# Mutating an antibody Fv against a BppU N-terminal domain-containing protein

The target is a BppU N-terminal domain-containing protein from an Acidobacteriota bacterium, possibly just one domain of it: MPAGIYNFTCDQGATFERVIEITNYDDSIVDLSGKTGRMQVRKDIESASALIELTTENNRMTFDSNAGSITLLISAADTAALQFSGIYDLEVVSSDGTVDRVLQGIFDLDENVTT

The starting antibody Fv has these heavy chain (HC) and light chain (LC) sequences: VH: QVQLQESGPGLVAPSQSLSITCTVSGFSLTSSLVNWVRQPPGKGLEWLGMINFNGLEVYNSALKSRLSISKDNSKSQVFLKMNSLHTDDTARYYCARNGEYGMDYWGQGTTVTVSS VL: DIVLTQSPASLSASVGETVTITCRASGNIYADLAWYQQKQGKSPQLLVYYANKLADGVPSRFSGSGSGTQYSLKINSLQPDDFGSYYCQHDLDETTFGGGTKLEIK

Predicted starting complex, target first:
């Protein structure tokens, strides 16, 4: 599947929560059952480490297999700890090890948020 | 060796202002987040607010109108100011660094008594 | 704002017993839940993060569990050093502590 392009805006110090609905080319719901996900936000392509990582294993990403949706969640404390905007991709990993990059784009950190 | 140490006035009269300084060592305020937490005698913990590496301030919404948090990165100091004190503001005041997983380093706290 | 309600407010137990302390959130906090221990006269210390992960140096007789709005801290084989207060905390939105549980060792 070709990765969709989507830009997120994250208000520093506020809870970041986004629900992403993923569909196949035929508009059918993507089967997320038994799959895991990871999203890495990096300052640039060359960076060795992520600014933040969202995975199905660290409570920052949740799959709803019936809806074909992915919920991204970053706590207010963790968004307050982010220093930089970045670029990201979001990958879904099947049990056989197949990696599908389903989204990519800009993760824009808005530092002018009053909370 | 990460350390935080609070320094405050001890005794303050009602209606006056409280000022507490948190002096940190072993880490930089330019890459860290510091919380303020208080504990009234015999009671639980109450989060007051925080300041991040960029100077973003977030406050307990119930206390926001009376609180001000600031820092001086070059002096490794974080400041808490609370206006319009009540006797209910009597508490032990802590500063705590926010690490990757939570408030991993705490100062010893300083007791502030608000009394005539 | 999501509030945390701890129970019991206090409990007494003997050395060697197993106790469970609960924390209820007024809304889903997605396992963004920490437990802190405060020994008598000391500053709080992080015990558990993400509901069930032990902080470094915490003995394995401590364990956290839960999801959604219901969370627990379990202490197996109580030791005399476990006396003190325990607080749950979330920071999903505004950082909030539970009311605390005072554990008295008999």
């Amino acid at each position: 599947m070709p990765a969709g392009i989507y830009n997120f805006t994250c208000d520093q110090g506020a809870t970041f929560e986004r629900v992403i609905e993923i569909t196949n080319y035929d508009d059918s719901i993507v089967d997320l059952s038994g799959k895991t996900g990871r999203m890495q936000v990096r300052k640039d392509i060359e960076s060795a480490s992520a600014l933040i990582e969202l995975t199905t294993e660290n409570n920052r990403m949740t799959f709803d297999s019936n809806a074909g949706s992915i919920t991204l969640l970053i706590s207010a404390a963790d968004t307050a700890a982010l220093q930089f905007s970045g670029i990201y991709d979001l990958e879904v990993v099947s049990s056989d090890g197949t990696v599908d990059r389903v989204l990519q784009g800009i993760f824009d950190l808005d530092e002018n948020v009053t909370t | 060796q990460v350390q935080l140490q609070e320094s405050g006035p001890g005794l303050v009269a009602p209606s006056q202002s409280l000022s507490i300084t948190c002096t940190v060592s072993g880490f930089s305020l330019t890459s860290s987040l510091v919380n303020w937490v208080r504990q009234p005698p015999g009671k639980g913990l109450e989060w007051l607010g925080m300041i991040n590496f960029n100077g973003l301030e977030v406050y307990n919404s119930a206390l926001k109108s009376r609180l001000s948090i600031s820092k001086d990165n070059s002096k490794s100091q974080v400041f808490l100011k609370m206006n319009s004190l009540h006797t209910d503001d009597t508490a032990r005041y802590y500063c705590a660094r926010n690490g990757e997983y939570g408030m991993d380093y705490w100062g010893q706290g300083t007791t502030v008594t608000v009394s005539s | 704002d999501i509030v945390l309600t701890q129970s019991p407010a206090s409990l007494s137990a003997s050395v060697g017993e197993t106790v469970t302390i609960t924390c209820r959130a007024s809304g889903n906090i997605y396992a963004d839940l920490a437990w802190y221990q405060q020994k008598q006269g000391k500053s709080p210390q992080l015990l558990v993060y993400y509901a069930n992960k032990l902080a470094d140096g915490v003995p394995s007789r401590f364990s956290g569990s839960g999801s959604g709005t219901q969370y627990s801290l379990k202490i197996n084989s109580l030791q005399p050093d476990d006396f003190g207060s325990y607080y749950c905390q979330h920071d999903l939105d505004e950082t909030t502590f539970g009311g605390g549980t005072k554990l008295e060792i008999k």

Numbering runs sequentially along each chain. Every structure and effect described here is a computational prediction, with nothing measured.

The site centers on a short target helix, A76 to A81, and the neighboring strands and loops. The HC meets target A80 and A81 and the loop residues Q12, L82 and Q83. The LC reaches target A76 and A77, along with T15, R60 and L73. Each variant is built on and compared with the baseline, the best design so far.

## HC E57T

HC E57, in CDR-H2, has no stable contact with the target. Changing it to threonine is predicted to be harmless but no help, so the baseline stands. HC T57 only grazes target T115, which suggests that this position is too peripheral for the lost charge to matter.

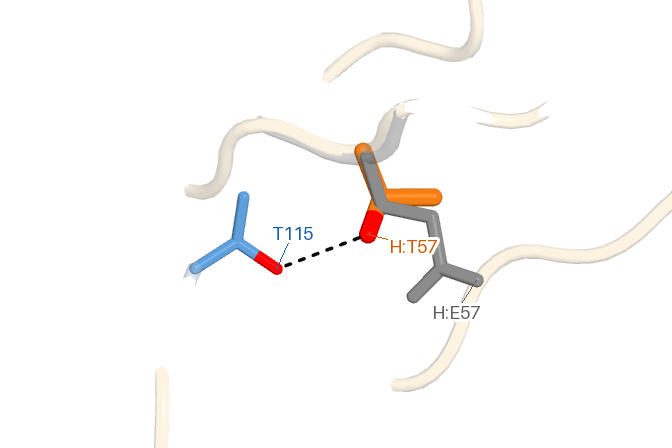
HC E57T near target T115, with the old side chain in gray, the new one in orange and target residues in blue. The close-ups each come from a single predicted structure, whose polar contacts are dashed; only those that persist from model to model count as bonds in the text.

## HC L56V

The neighboring HC L56 rests against target Q12. Valine here is expected to hurt badly and is dropped. The Fv can no longer be placed reliably on the target, leaving no contacts to interpret. The starting interface may be too fragile to absorb a shorter side chain.

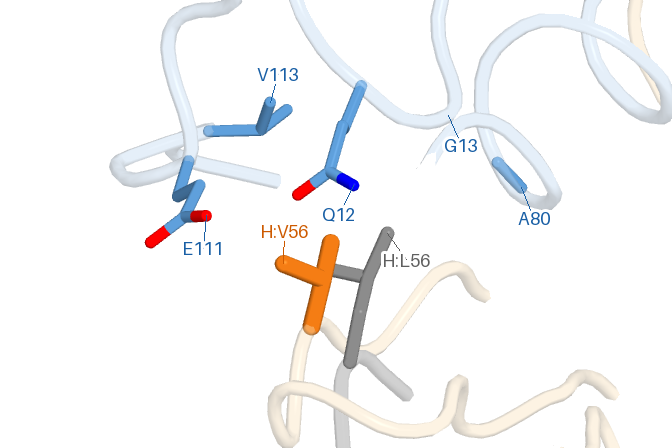
HC L56V with target Q12, G13, E111 and V113.

## HC N54S/LC D91H

HC N54 in CDR-H2 brushes target Q12 and E111, while LC D91 in CDR-L3 lies against target A77. The pair of mutations is predicted to be very harmful and is discarded. No dependable binding mode emerges. Serine may fall short of its neighbors, or histidine may crowd the helix, but the effects cannot be separated.

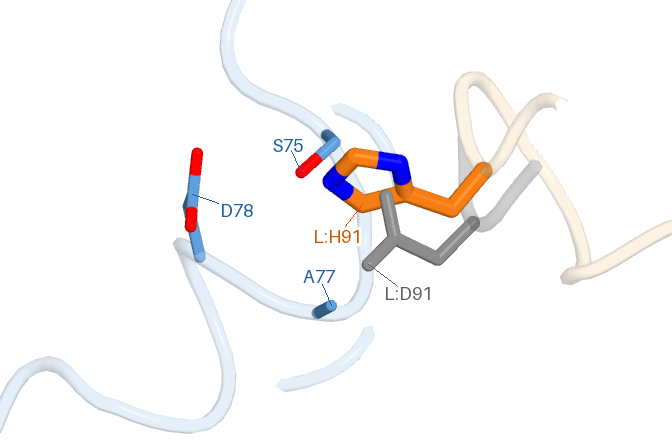
LC D91H beside target S75, A77 and D78.

## HC L33T

In CDR-H1, HC L33 covers target A80 and A81. Threonine is expected to hurt severely, so leucine stays. The modelled complex becomes uncertain. Alanines offer a flat, nonpolar surface, which a shorter, partly polar side chain probably covers poorly.

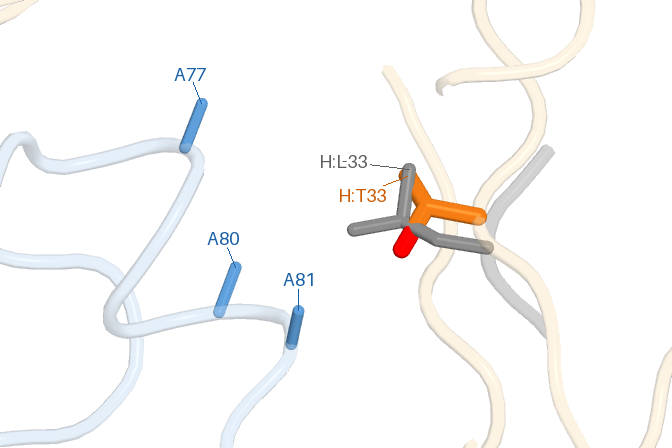
HC L33T facing target A77, A80 and A81.

## HC T30L/N52Y

HC T30 in CDR-H1 makes no lasting target contact, whereas HC N52 in CDR-H2 hydrogen-bonds to the backbone of target A80. This variant is predicted to be strongly harmful and is set aside. It has no trustworthy docked structure. A bulky ring replacing the hydrogen-bonding amide is the likelier cause, though HC T30L may contribute.

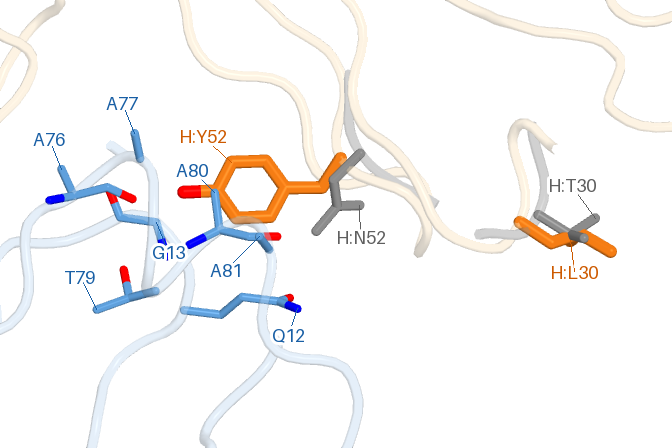
HC T30L/N52Y laid onto the baseline's pose, near target Q12, G13 and A80.

## HC F53H/LC L92W

HC F53 in CDR-H2 leans on target A81, L82 and Q83. LC L92 in CDR-L3 lies against target T15 and L73, and its backbone hydrogen-bonds to target T15 and A76. Together, the mutations are predicted to be helpful, and this variant becomes the baseline.

HC H53 stays against target A81 and Q83 and adds a hydrogen bond to the target L82 backbone. LC W92 keeps leucine's contacts and spreads onto target I74 and S75. Elsewhere, LC Y30 gains a hydrogen bond to target E17, and LC A31 meets target N59. A polar ring plausibly suits the loop's backbone, and a broad ring the strand surface, but this variant cannot divide the credit.

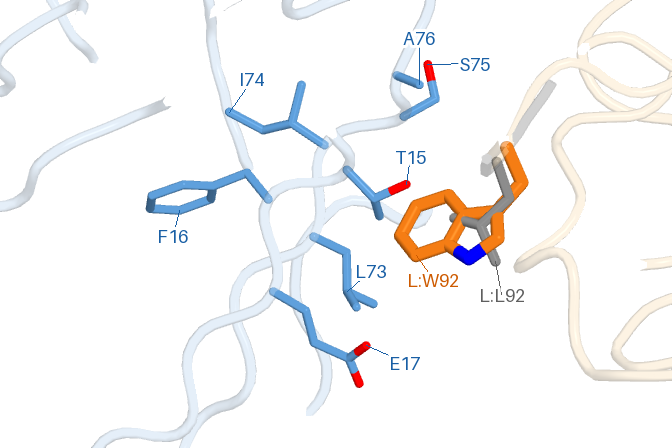
LC L92W with target T15, L73, I74, S75 and A76.

## HC N98R

HC N98 in CDR-H3 makes only glancing contact with target A77. Arginine is expected to help, and it joins the baseline. HC R98 lies along target A77 and forms a salt bridge with target D78. Its length and charge probably both count, covering the alanine and pairing with the acid next door.

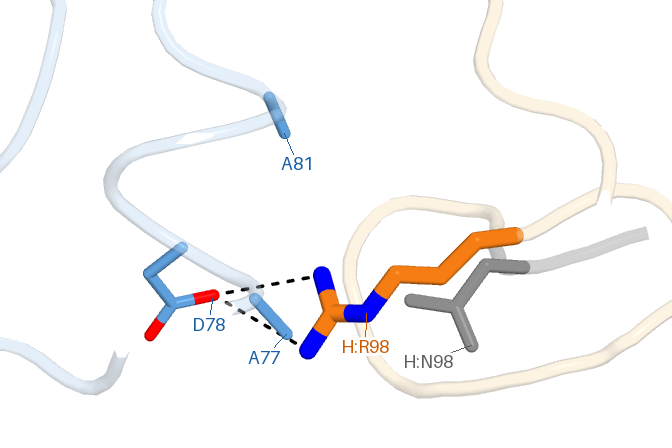
HC N98R with target A77, D78 and A81.

## HC N52E

HC N52 still hydrogen-bonds to the target A80 backbone. Glutamate is predicted to be very harmful and is rejected. The Fv's position on the target becomes unclear. Asparagine can donate a hydrogen bond to a backbone carbonyl, while the longer, negatively charged glutamate cannot, which may explain the loss.

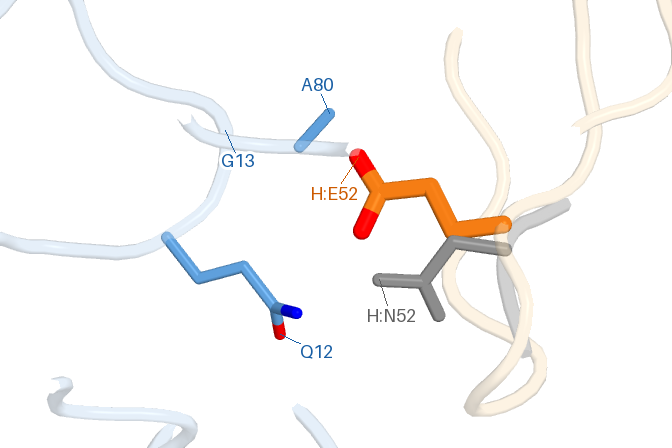
HC N52E near target Q12, G13 and A80.

## HC L56V

HC L56 still rests on target Q12, in a baseline that now carries HC F53H/N98R and LC L92W. This time valine is predicted to be harmless, though without a gain it is not adopted.

HC V56 contacts target Q12, E111 and V113. Nearby, HC M50 meets target A80, HC N54 settles against target E111, and HC H53 hydrogen-bonds to target Q83. The intervening mutations may let the interface accommodate a change it could not before, so a mutation's effect can depend on its background.

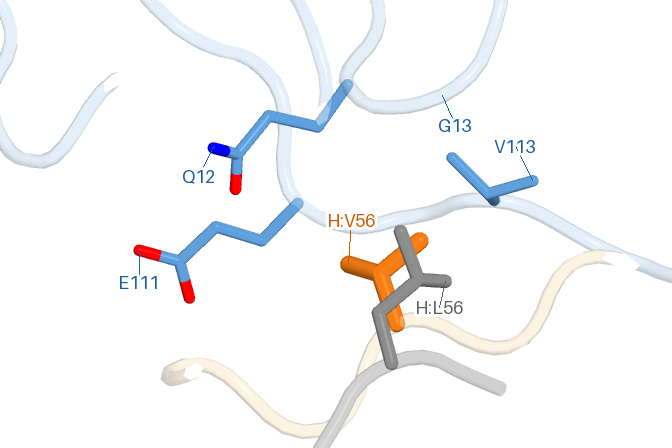
HC L56V with target Q12, G13, E111 and V113.

## HC H53A/L56I

HC H53 hydrogen-bonds to the target L82 backbone and touches target Q83, while HC L56 contacts target Q12. Changing both is expected to hurt, and the baseline is retained.

HC A53 keeps the target Q83 contact but loses the hydrogen bond. HC I56 touches target Q12 and E111. Other contacts appear, including HC M50 against target A80 and a hydrogen bond from HC N54 to the target Q83 backbone, without compensating. Since this baseline tolerates valine at HC 56, losing histidine is the likelier cause, though neither mutation is isolated.

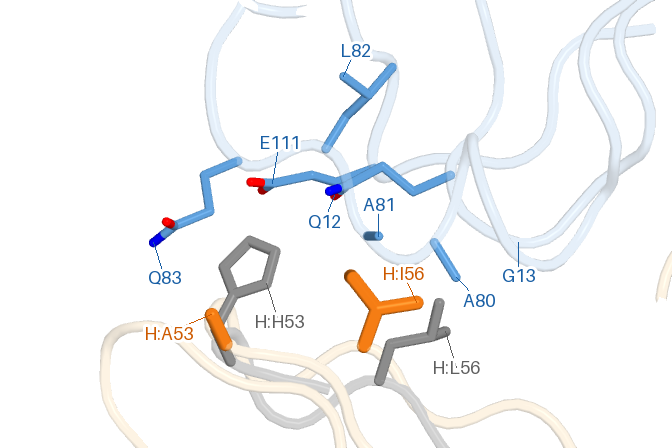
HC H53A/L56I with target Q12, L82, Q83 and E111.

## LC Y50F

LC Y50 in CDR-L2 hydrogen-bonds to target R60. Removing its hydroxyl is expected neither to help nor to hurt, so tyrosine remains. LC F50 rests against target R60 instead. Aromatic rings sit well against arginine, and that contact may offset the lost bond.

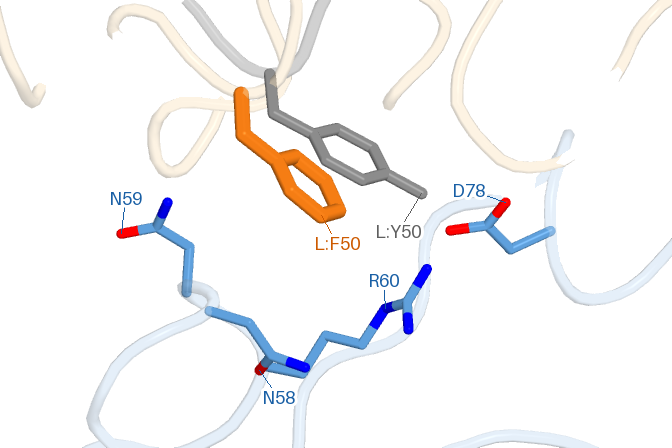
LC Y50F with target N58, N59, R60 and D78.

## HC S31Q

HC S31 in CDR-H1 hydrogen-bonds through its backbone to target Q83. Glutamine is predicted to be harmless, with no benefit to carry forward. HC Q31 makes the same bond, which probably explains why the side chain matters little.

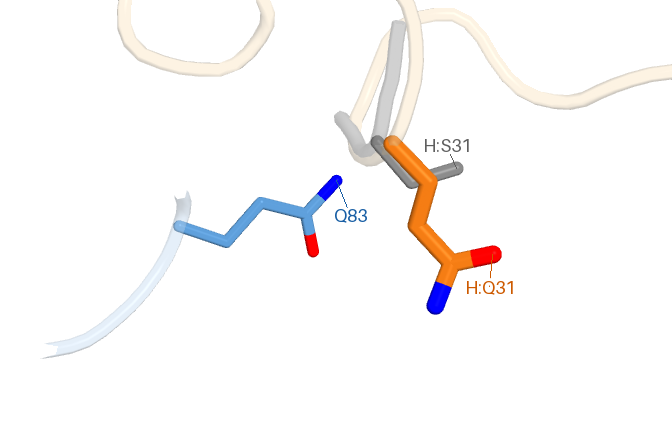
HC S31Q beside target Q83.

## HC H53N/N54H

In the baseline, HC H53 bonds to the target L82 backbone and touches target Q83, and HC N54 hydrogen-bonds to target Q12 and E111. Swapping the two residues is expected to hurt greatly, and the swap is abandoned. No reliable complex is predicted. Both residues can form hydrogen bonds, so reach and shape probably matter too, at one position or both.

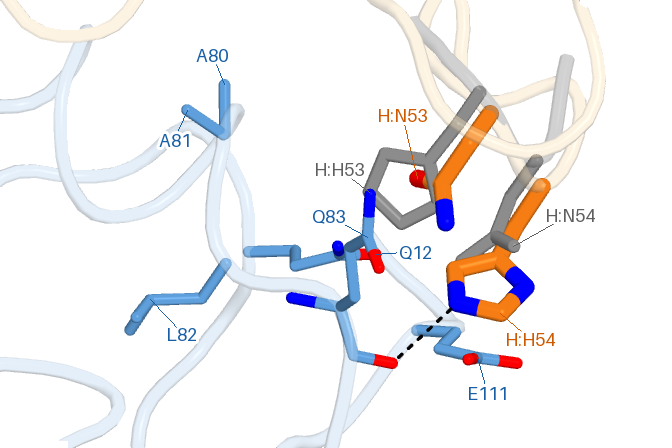
HC H53N/N54H with target Q12, L82, Q83 and E111.

## HC H53F

This mutation restores the starting phenylalanine in place of HC H53, which bonds to the target L82 backbone and touches target Q83. The reversion is predicted to be very harmful, so histidine stays.

HC F53 lies against target A81, L82 and Q83, but its ring cannot make the hydrogen bond. The backbone bonds from HC S31 to target Q83 and from LC D91 to target A77 also disappear. This isolates histidine's value in the present baseline, where its polar ring seems to help seat the wider interface.

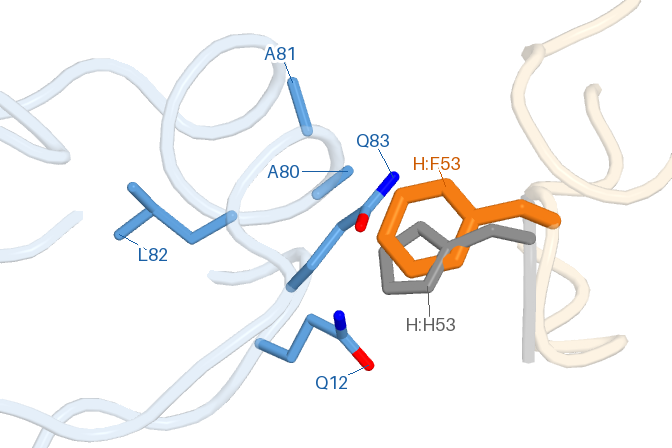
HC H53F with target A81, L82 and Q83.

## HC N52W

Here tryptophan replaces HC N52 and its hydrogen bond to the target A80 backbone. The change is expected to hurt severely and is not kept. Again the Fv finds no well-defined placement. All the replacements tried here are larger than asparagine, suggesting a tight spot that favors a compact hydrogen-bond donor.

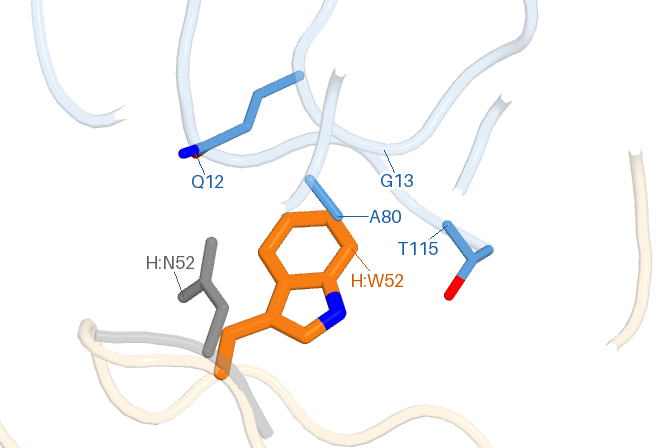
HC N52W near target Q12, G13, A80 and T115.

## LC D32N

LC D32 in CDR-L1 lightly touches target S75. Asparagine is predicted to be helpful and enters the baseline. LC N32 only skims target S75 and D78, and LC W92 loses its backbone bond to target T15, so contacts alone do not explain the gain. Removing a negative charge near target D78 may relieve repulsion.

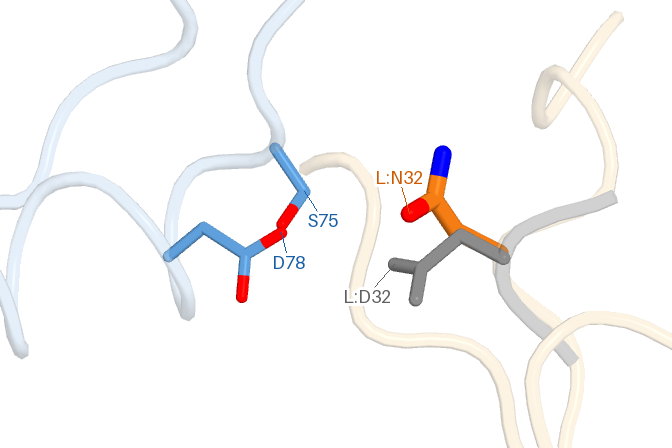
LC D32N beside target S75 and D78.

## LC D91L

LC D91 lies against target A77, and their backbones share a hydrogen bond. Leucine is predicted to be strongly harmful, and the baseline holds. The binding mode becomes too uncertain to read. Leucine could in principle make the same backbone bond, so the small, polar aspartate may matter for fit or for shaping CDR-L3.

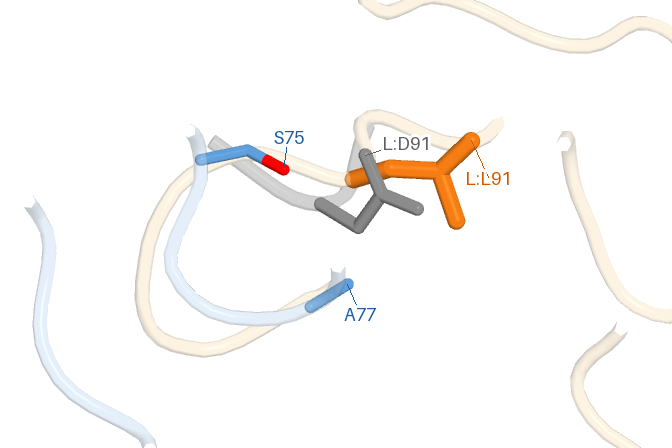
LC D91L laid onto the baseline's pose, near target S75 and A77.

## The final design

The best design carries HC F53H/N98R and LC D32N/L92W: VH: QVQLQESGPGLVAPSQSLSITCTVSGFSLTSSLVNWVRQPPGKGLEWLGMINHNGLEVYNSALKSRLSISKDNSKSQVFLKMNSLHTDDTARYYCARRGEYGMDYWGQGTTVTVSS VL: DIVLTQSPASLSASVGETVTITCRASGNIYANLAWYQQKQGKSPQLLVYYANKLADGVPSRFSGSGSGTQYSLKINSLQPDDFGSYYCQHDWDETTFGGGTKLEIK

It is predicted to be far better than the starting Fv, with a confidently modelled interface.

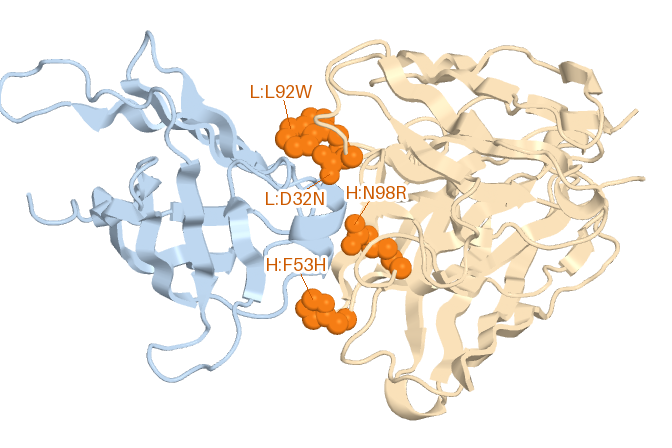
The final complex, with the target in pale blue, the Fv in pale orange and side chains that differ from the start as orange spheres.

## What this target wants from a binder

At the target helix, the predictions favor nonpolar cover and complementary charge. Leucine at HC 33 covers target A80 and A81, and arginine at HC 98 lies along target A77 and pairs with target D78. Near that acid, neutral asparagine is favored over aspartate at LC 32. Aspartate remains the preferred residue at LC 91, against target A77.

In CDR-H2, the predictions favor well-placed polar groups: asparagine at HC 52 for target Q12 and the A80 backbone, and histidine at HC 53 for the target L82 backbone. Asparagine at HC 54 bonds to target Q12 and E111, and tryptophan at LC 92 spans target T15 and L73 to S75, though neither position is tested alone.

HC 31, HC 57 and LC 50 tolerate the substitutions tried, while tolerance at HC 56 depends on the background. The predictions argue against larger or acidic residues at HC 52, phenylalanine at HC 53, threonine at HC 33 and leucine at LC 91.